# Design review: nanobody variants against a PAS domain-containing protein

The target is a PAS domain-containing protein from Desulfovibrionaceae, and the sequence shown may cover just one domain.

Target sequence: MAHVQPEILESFKLMWNLYPSPVFLVHKDRDILATNKAAQGLGINAGIKCHSLCENQKVCPGCKANVSLKKNEGVRQLAFSSYSNMFMDGYWIPVDGVDDVYVHFGNDITEYVKPELLEGQK

Starting binder, a 118-residue nanobody: QWQLVESGGGLVQAGGSLRLSCTASGFIRGVFTWGWYRQTAGNEREWVAFIIGGTVTEYADSVKGRFTISRDNAKNTVYLQMNSLKPEDTAVYYCAAITFSSPNEDHWGQGTPVTVSS

Structure prediction before any mutation:
């Protein structure tokens, strides 16, 4: 299990616990280090690999964590999730001053996309 | 609106098997977590199994090794394969769904009764 200072875990919970969508604190090895209340509502807790939540059991297709960590920059990617049938506005954001750790979340923006884009993804 | 519809319950002898199904009817988006619960008369509803995202499964200790949860996203359906059934498994079984957009709000089916005779 990857490890991070307790202060980082506490700061993550302080800032994100009431964010209304699932948010994850993740190590570069894809260990989930912490989750917010919304993620816990889905049954997602620390101690698993983030890609176990994908159907493939490998790093999820389109994951930008390595790009984000290498550049030390937040990365945004808009993508369709066929398994949940949602358009996701996804983010990977390194924790400033902490090596190998990033915040990951996505917001469901499906209701804001034109219907023909959704039909093309089915 | 959408509804959860369970099926596959019934009467079975101890040691037997049943497969429960639960399908989301109507338009639904973003079911991330499916679950099965069960309830006996006079008791609180207890969880049985969850499938979270693509492959993460969890089981109550009383059913580990005997029950298997699975999902078919193309059909908006969750399954519970129940093997080596015991009279203690007799209950009304409910499926539950939790969507990504409403992660603290469970949606429940109407239940399907399962009776395991000794």
């Amino acid at each position: 299990m990857a490890h991070v200072q307790p202060e980082i875990l506490e700061s993550f919970k302080l800032m994100w616990n009431l964010y209304p969508s699932p948010v994850f604190l993740v190590h570069k090895d894809r260990d989930i280090l912490a989750t917010n209340k919304a993620a816990q509502g889905l049954g997602i807790n620390a101690g698993i690999k983030c890609h176990s939540l994908c159907e493939n059991q490998k790093v999820c297709p389109g994951c930008k964590a390595n790009v984000s960590l290498k550049k030390n920059e937040g990365v945004r990617q808009l993508a369709f999730s066929s398994y949940s049938n949602m358009f996701m506005d996804g983010y990977w954001i390194p924790v400033d001053g902490v090596d190998d750790v990033y915040v990951h979340f996505g917001n469901d923006i499906t209701e804001y996309v034109k219907p023909e884009l959704l039909e093309g993804q089915k | 609106q959408w509804q959860l519809v369970e099926s596959g319950g019934g009467l079975v002898q101890a040691g037997g098997s049943l497969r429960l199904s639960c399908t989301a009817s109507g338009f639904i988006r973003g079911v991330f977590t499916w679950g099965w619960y069960r309830q006996t008369a006079g008791n609180e509803r207890e969880w049985v199994a969850f499938i979270i995202g693509g492959t993460v499964t969890e089981y109550a200790d009383s059913v580990k090794g005997r029950f298997t949860i699975s999902r078919d996203n193309a059909k908006n359906t969750v399954y519970l394969q129940m093997n080596s059934l015991k009279p203690e498994d007799t209950a009304v079984y409910y499926c539950a769904a939790i969507t990504f957009s409403s992660p603290n709000e469970d949606h429940w089916g109407q239940g399907t009764p399962v009776t395991v005779s000794s």

Numbering runs sequentially along each chain, not by an antibody scheme. The target's site spans helices, strands and loops. It includes nonpolar residues (P22, A38, L42, I44, M86, M88), accessible backbone at S52, L53, Y83 and S84, and the acidic D108. The nanobody meets it with all three binding loops, CDR1 to CDR3, and with framework residue N73.

Nothing here is measured in a lab: structures and outcomes are all computed predictions. Each variant is built on the best design so far, called the reference, and compared with it.

## 1. G53Y

Binder G53, in CDR2, only grazes target L53 and Y83. The binder with G53Y is a weaker predicted hit than the reference. The tyrosine rests against both target residues, but binder F32 loses its contact with target L53. The ring probably crowds a tight space, or the loop may need glycine's flexibility.

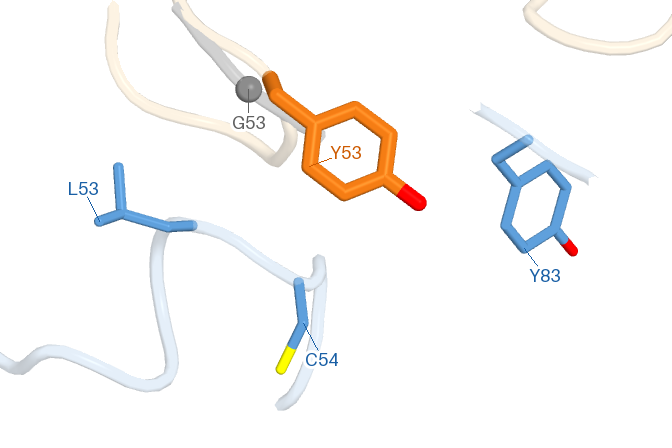
G53Y beside target L53, C54 and Y83, with the old side chain gray, the new one orange and target residues blue. Dashes in these pictures mark polar contacts in a single prediction; a bond that most other predictions lack is treated as absent in the text.

## 2. G53M

The same glycine, at the edge of target L53 and Y83, becomes methionine. The short version for G53M: worse binding is predicted. Methionine reaches both residues and some packing appears elsewhere, but binder F32 loses target L53, and binder G54 and T55 lose their backbone-to-backbone hydrogen bonds to the target. Even flexible bulk seems to disturb the neighbours.

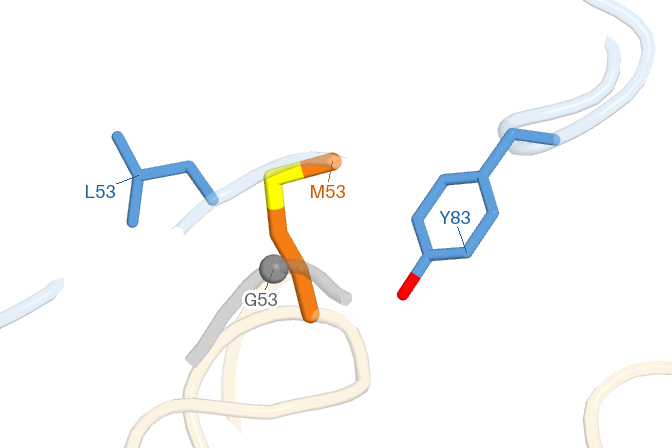
G53M beside target L53 and Y83.

## 3. F100W

Binder F100, in CDR3, lies against target P22, M86, M88 and G106. The F100W mutant is expected to bind the target more avidly than the reference, and the swap is carried forward.

Tryptophan keeps target P22, M86 and M88, adds F24 and L42, and hydrogen-bonds to the G106 backbone. Its larger ring and its NH donor, which phenylalanine lacks, plausibly explain the gain in this background.

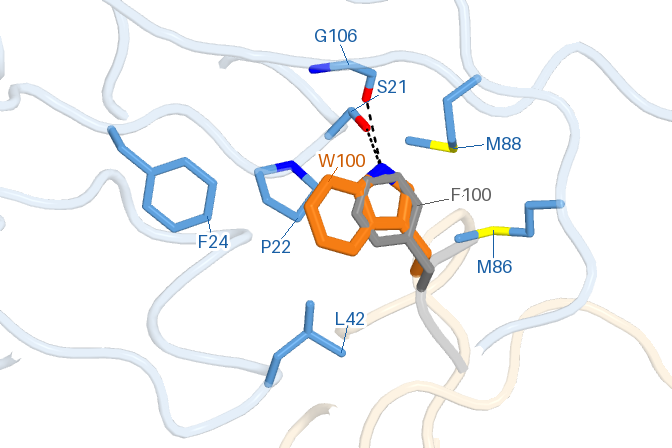
F100W among target P22, F24, L42, M86, M88 and G106.

## 4. F32I+S101N

Binder F32, in CDR1, touches target L42, I44, L53 and Y83, while S101, in CDR3, hydrogen-bonds to target D108. Carrying F32I+S101N, the modelled complex appears more stable than the reference, and both swaps are kept.

Isoleucine touches only target L42. Asparagine retains the bond to target D108 and also nestles against it, and binder R29 picks up target N85 and M86. A few contacts with target G41 and L42 disappear elsewhere. Less crowding or a closer polar fit could be responsible, but neither swap can be credited alone.

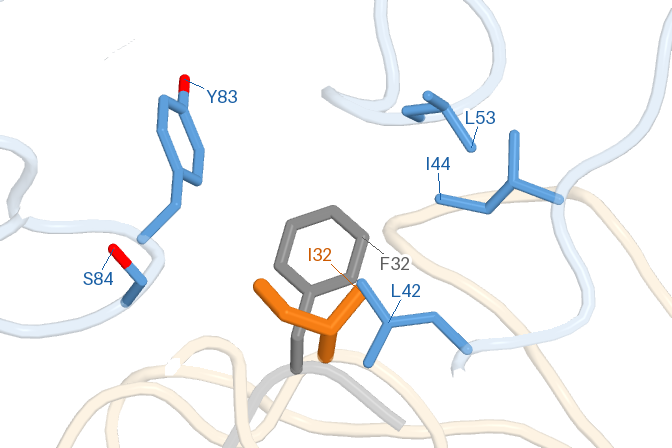
F32I near target L42, I44, L53, Y83 and S84.

## 5. V31I

Binder V31, in CDR1, has no lasting contact with the target. With V31I, the binder is a stronger predicted hit than the reference and takes its place. Isoleucine makes no lasting contact either, and binder R29 lets go of target N85. The contacts do not explain the gain.

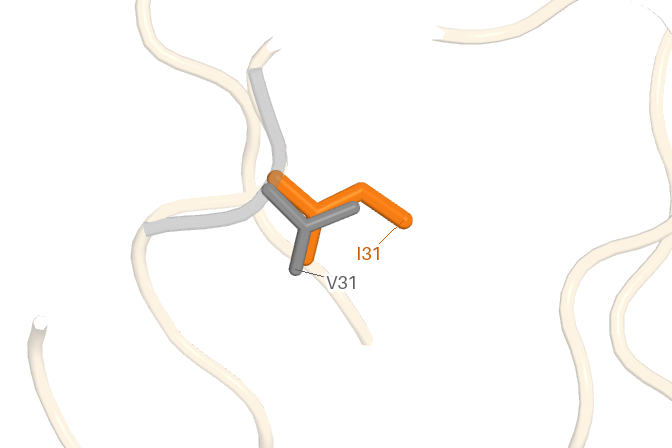
V31I, with no target residue near enough to draw.

## 6. I32P

Binder I32 leans on target L42. In short, I32P is predicted to bind far worse. Proline still touches target L42, as binder T33 and W100 now do, while binder N73 stops packing against target Y83. These modest shifts hardly explain so large a drop. Proline removes a backbone NH and restricts the chain, which may strain CDR1.

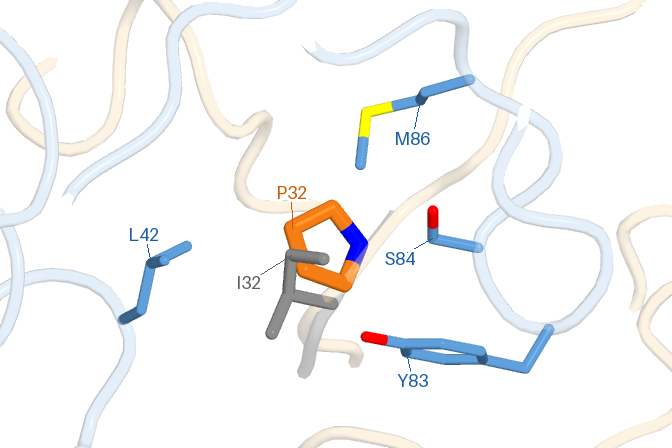
I32P near target L42, Y83, S84 and M86.

## 7. W100F+N104T

Binder W100 sits against target P22, M86, M88 and G106 and bonds to the G106 backbone. Binder N104, also in CDR3, just brushes target K37 and G41. The W100F+N104T mutant is expected to bind about as the reference does, and neither swap is kept.

Phenylalanine gives up target G106 but reaches S21 and D108, and threonine finds no stable partner. Binder N73 loses its hydrogen bonds to the target. New packing may offset the lost bonds, though the two swaps are not separated here.

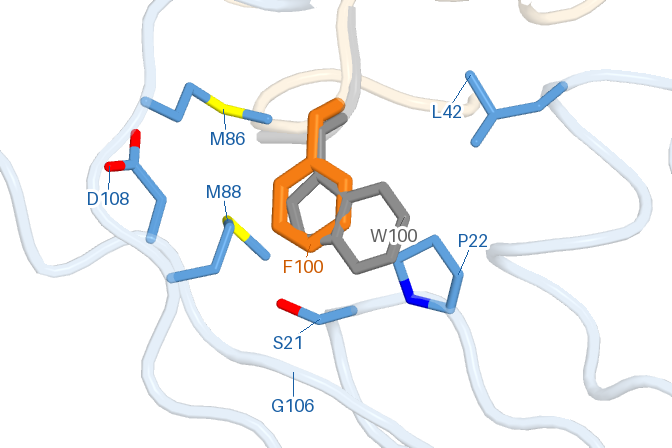
W100F among target S21, P22, M86, M88, G106 and D108.

## 8. G54A

Binder G54, in CDR2, shares a backbone hydrogen bond with target L53. With G54A, the modelled complex appears about as stable as the reference, so glycine stays. Alanine preserves the bond and touches target C54 and E55, while binder N73 loses its bond to target E55. There seems to be room for a methyl group, without net benefit.

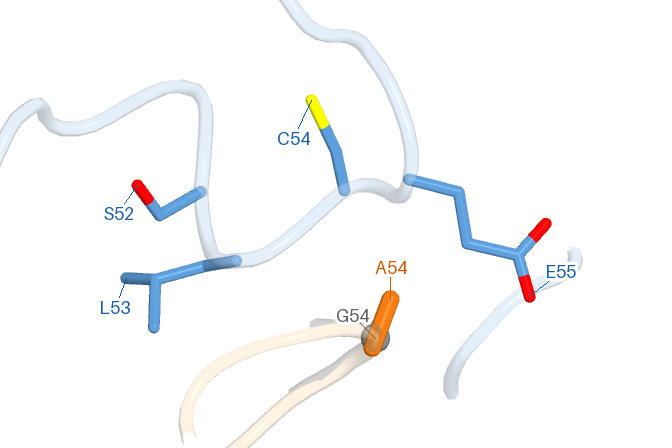
G54A alongside target S52, L53, C54 and E55.

## 9. P103L

Binder P103, in CDR3, rests on target helix residues A38 and L42. The binder with P103L is a far weaker predicted hit than the reference. Leucine holds only target A38, and contacts shift as far away as CDR2, where binder V56 leaves target S52. Proline's compact, rigid ring probably helps seat CDR3 against the helix.

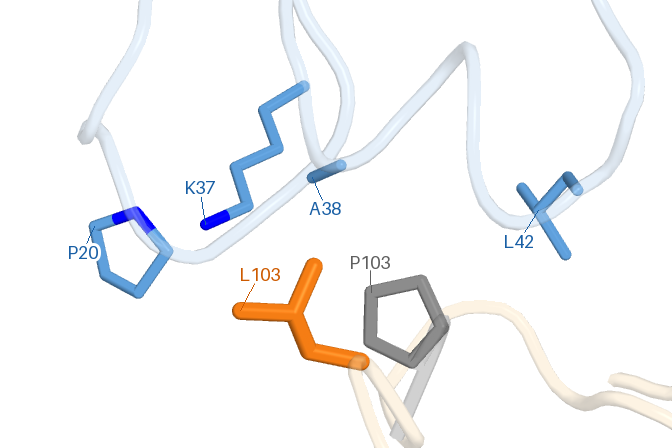
P103L near target P20, K37, A38 and L42.

## 10. R29L

Binder R29, in CDR1, forms a salt bridge with target D108 and lies along M86, D108 and T110. The short version for R29L: far worse predicted binding. The variant cannot be placed on the target with confidence, so its contacts are unknown. A likely cause is that leucine offers the acidic target D108 neither a charge nor a hydrogen bond.

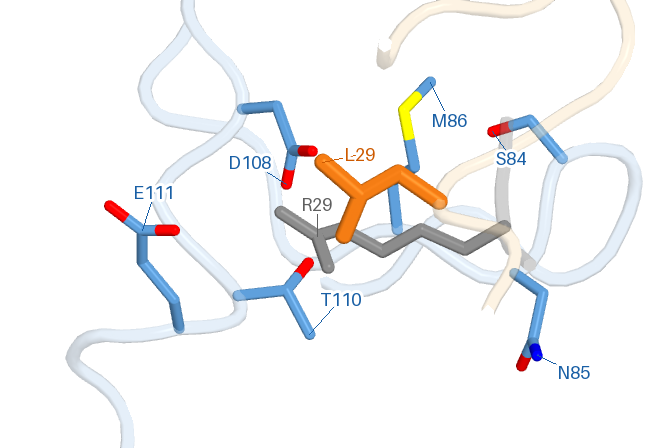
R29L laid onto the reference's pose, near target M86, D108 and T110.

## 11. T55E

Binder T55, in CDR2, makes two hydrogen bonds to the backbone of target S52 and touches target E55. The T55E mutant is expected to bind much as the reference does, and is not kept. Glutamate retains only the backbone-to-backbone bond, which suggests that the main chain matters more here than threonine's hydroxyl.

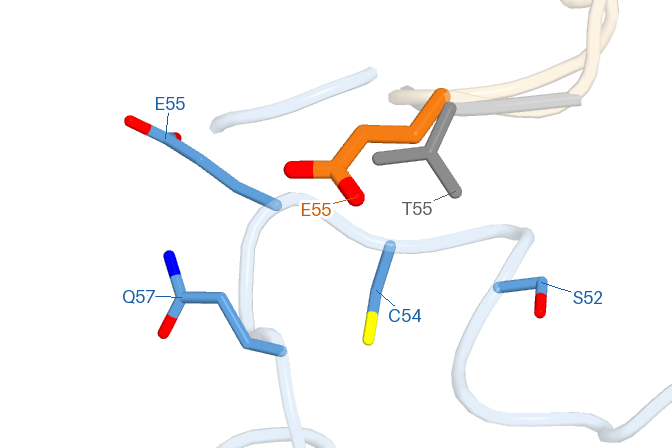
Binder swap T55E beside target S52, C54, E55 and Q57.

## 12. R29Q

Glutamine replaces the binder arginine that pairs with target D108 and contacts M86 and T110. Carrying R29Q, the modelled complex appears less stable than the reference. Only the contact with target T110 survives. Glutamine is polar, but apparently a shorter, uncharged side chain cannot stand in for the salt bridge.

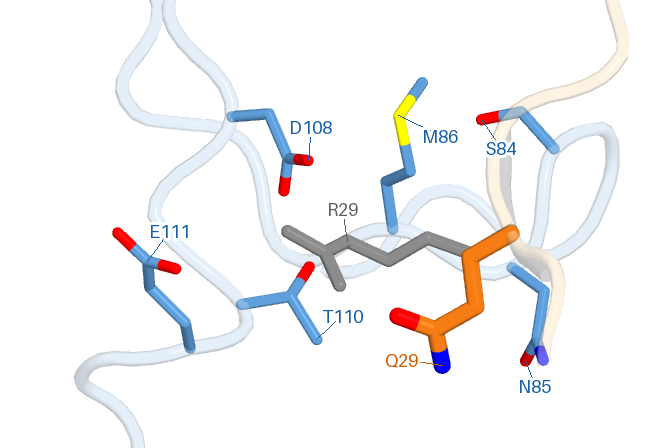
R29Q near target M86, D108 and T110.

## 13. I52G

Binder I52, in CDR2, covers target G43 and I44. With I52G, the binder is a far weaker predicted hit than the reference. Glycine holds no contact, and binder G54 and T55 lose their hydrogen bonds to target L53 and S52. The isoleucine likely anchors CDR2 so that the two backbones line up.

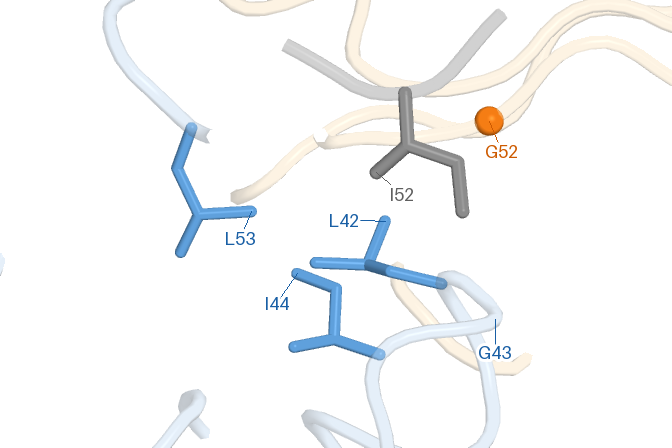
I52G near target L42, G43, I44 and L53.

## 14. R29T+T55F

Binder R29 supplies the salt bridge to target D108, while binder T55 bonds to target S52 and touches target E55. In brief, R29T+T55F is predicted to bind worse.

The new threonine hydrogen-bonds to target D108 and contacts N85, M86 and T110. Phenylalanine keeps the backbone pairing with target S52 and lies over C54, E55 and N56. Losing the salt bridge is the likelier cause, given the other swaps at binder position 29, but T55F is not tested alone.

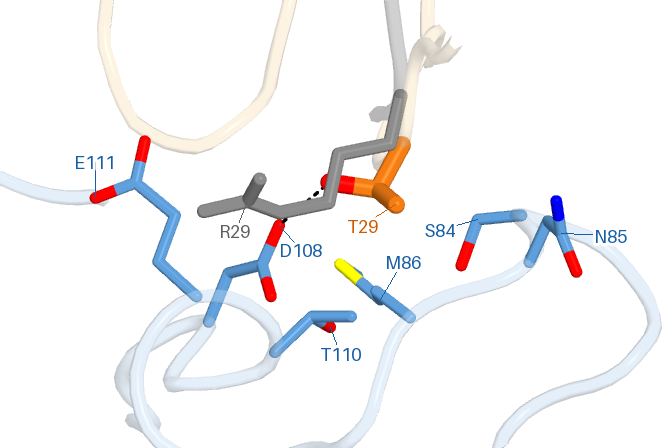
R29T near target N85, M86, D108 and T110.

## 15. W100F

This swap alone replaces the binder tryptophan that contacts target P22, M86 and M88 and bonds to G106. The W100F mutant is expected to bind about as avidly as the reference, so tryptophan stays.

Phenylalanine again trades target G106 for S21 and D108. Tryptophan's advantage in variant 3 may depend on the surrounding sequence: in the current reference it no longer packs against target F24 or L42.

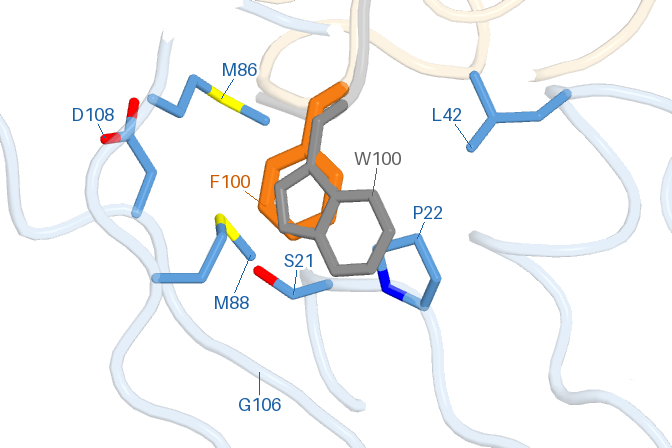
W100F with target S21, P22, L42, M86, M88, G106 and D108.

## 16. P103I

Isoleucine replaces the binder proline that sits on target A38 and L42. With P103I, the modelled complex appears less stable than the reference. Isoleucine keeps both contacts and adds target G41, so lost packing does not explain the drop. Proline's restraint on the loop backbone is a more plausible reason.

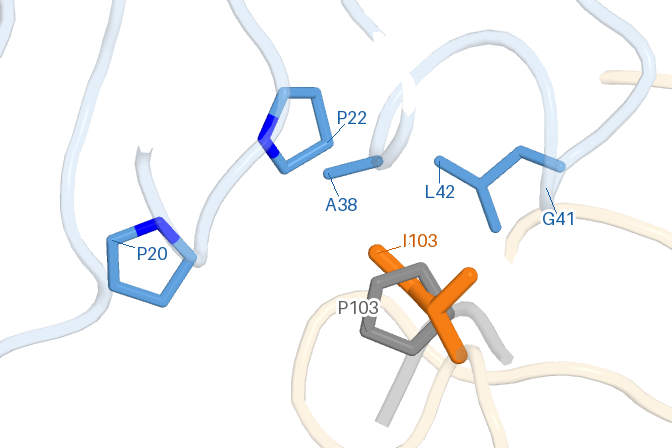
P103I near target P20, P22, A38, G41 and L42.

## 17. I32A+P103L

Binder I32 and P103 both touch target L42, and the proline also meets target A38. The binder with I32A+P103L is a far weaker predicted hit than the reference.

Alanine still reaches target L42, but leucine shifts to target P20. Binder W100 exchanges target M88 for L42 and I44, and binder N73 detaches from target Y83. P103L already causes a large predicted loss by itself, so the part played by I32A is unclear.

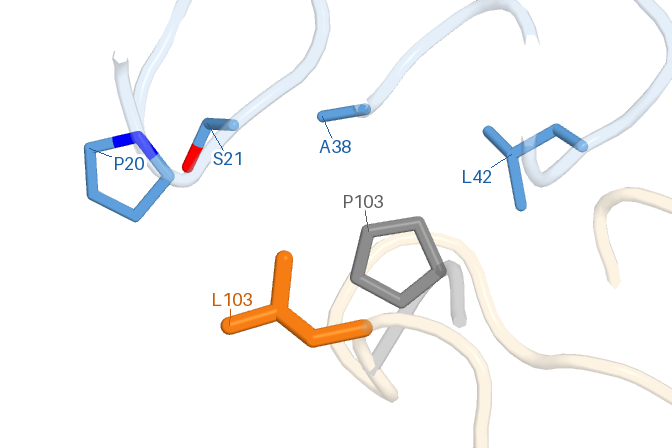
P103L near target P20, S21, A38 and L42.

## 18. P103M

Binder P103, against target A38 and L42, becomes methionine. The short version for P103M: binding is predicted to be worse. Methionine touches only target A38, and binder N73 loses its bond to the backbone of target Y83. A flexible chain, like the branched ones, seems unable to reproduce the shape that proline gives CDR3.

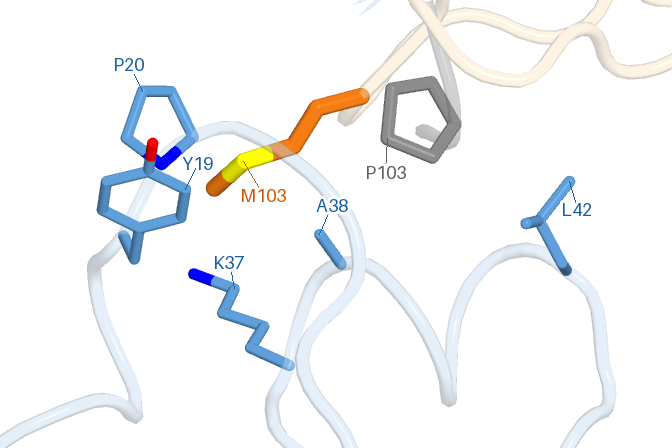
P103M near target Y19, P20, K37, A38 and L42.

## The best design and what the target wants

The top-ranked design is variant 5, which carries V31I+F32I+F100W+S101N. It is predicted to bind far better than the start, and its interface is modelled with confidence.

Final sequence: QWQLVESGGGLVQAGGSLRLSCTASGFIRGIITWGWYRQTAGNEREWVAFIIGGTVTEYADSVKGRFTISRDNAKNTVYLQMNSLKPEDTAVYYCAAITWNSPNEDHWGQGTPVTVSS

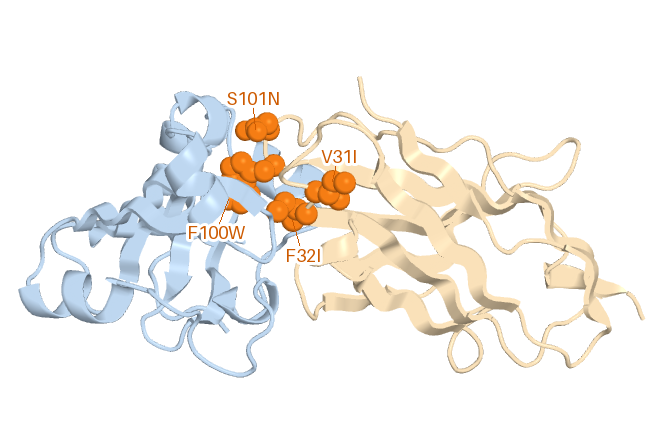
The whole final complex, with the target pale blue, the binder pale orange and side chains that differ from the start as orange spheres.

The predictions favor an anchor in each binder loop. In CDR1, R29 supplies a long, positive side chain for target D108. In CDR2, I52 supplies hydrophobic bulk against target G43 and I44, apparently supporting the backbone bonds of binder positions 54 and 55. In CDR3, P103 suits the target helix better than leucine, isoleucine or methionine.

Around these anchors, the favored binder has an aromatic ring at 100 facing target P22, M86 and M88, with tryptophan and phenylalanine comparable in the final background. The predictions also favor binder I32 and N101 as a pair, and I31 for reasons the contacts do not reveal. Alanine at binder position 54 and glutamate at 55 are tolerated without gain.

The binder changes to avoid, on these predictions, are bulk at 53, proline at 32, an uncharged residue at 29, removal of the side chain at 52 and replacement of the proline at 103. Added contact is a poor guide by itself, since several side chains that touch more of the target give weaker predicted binding.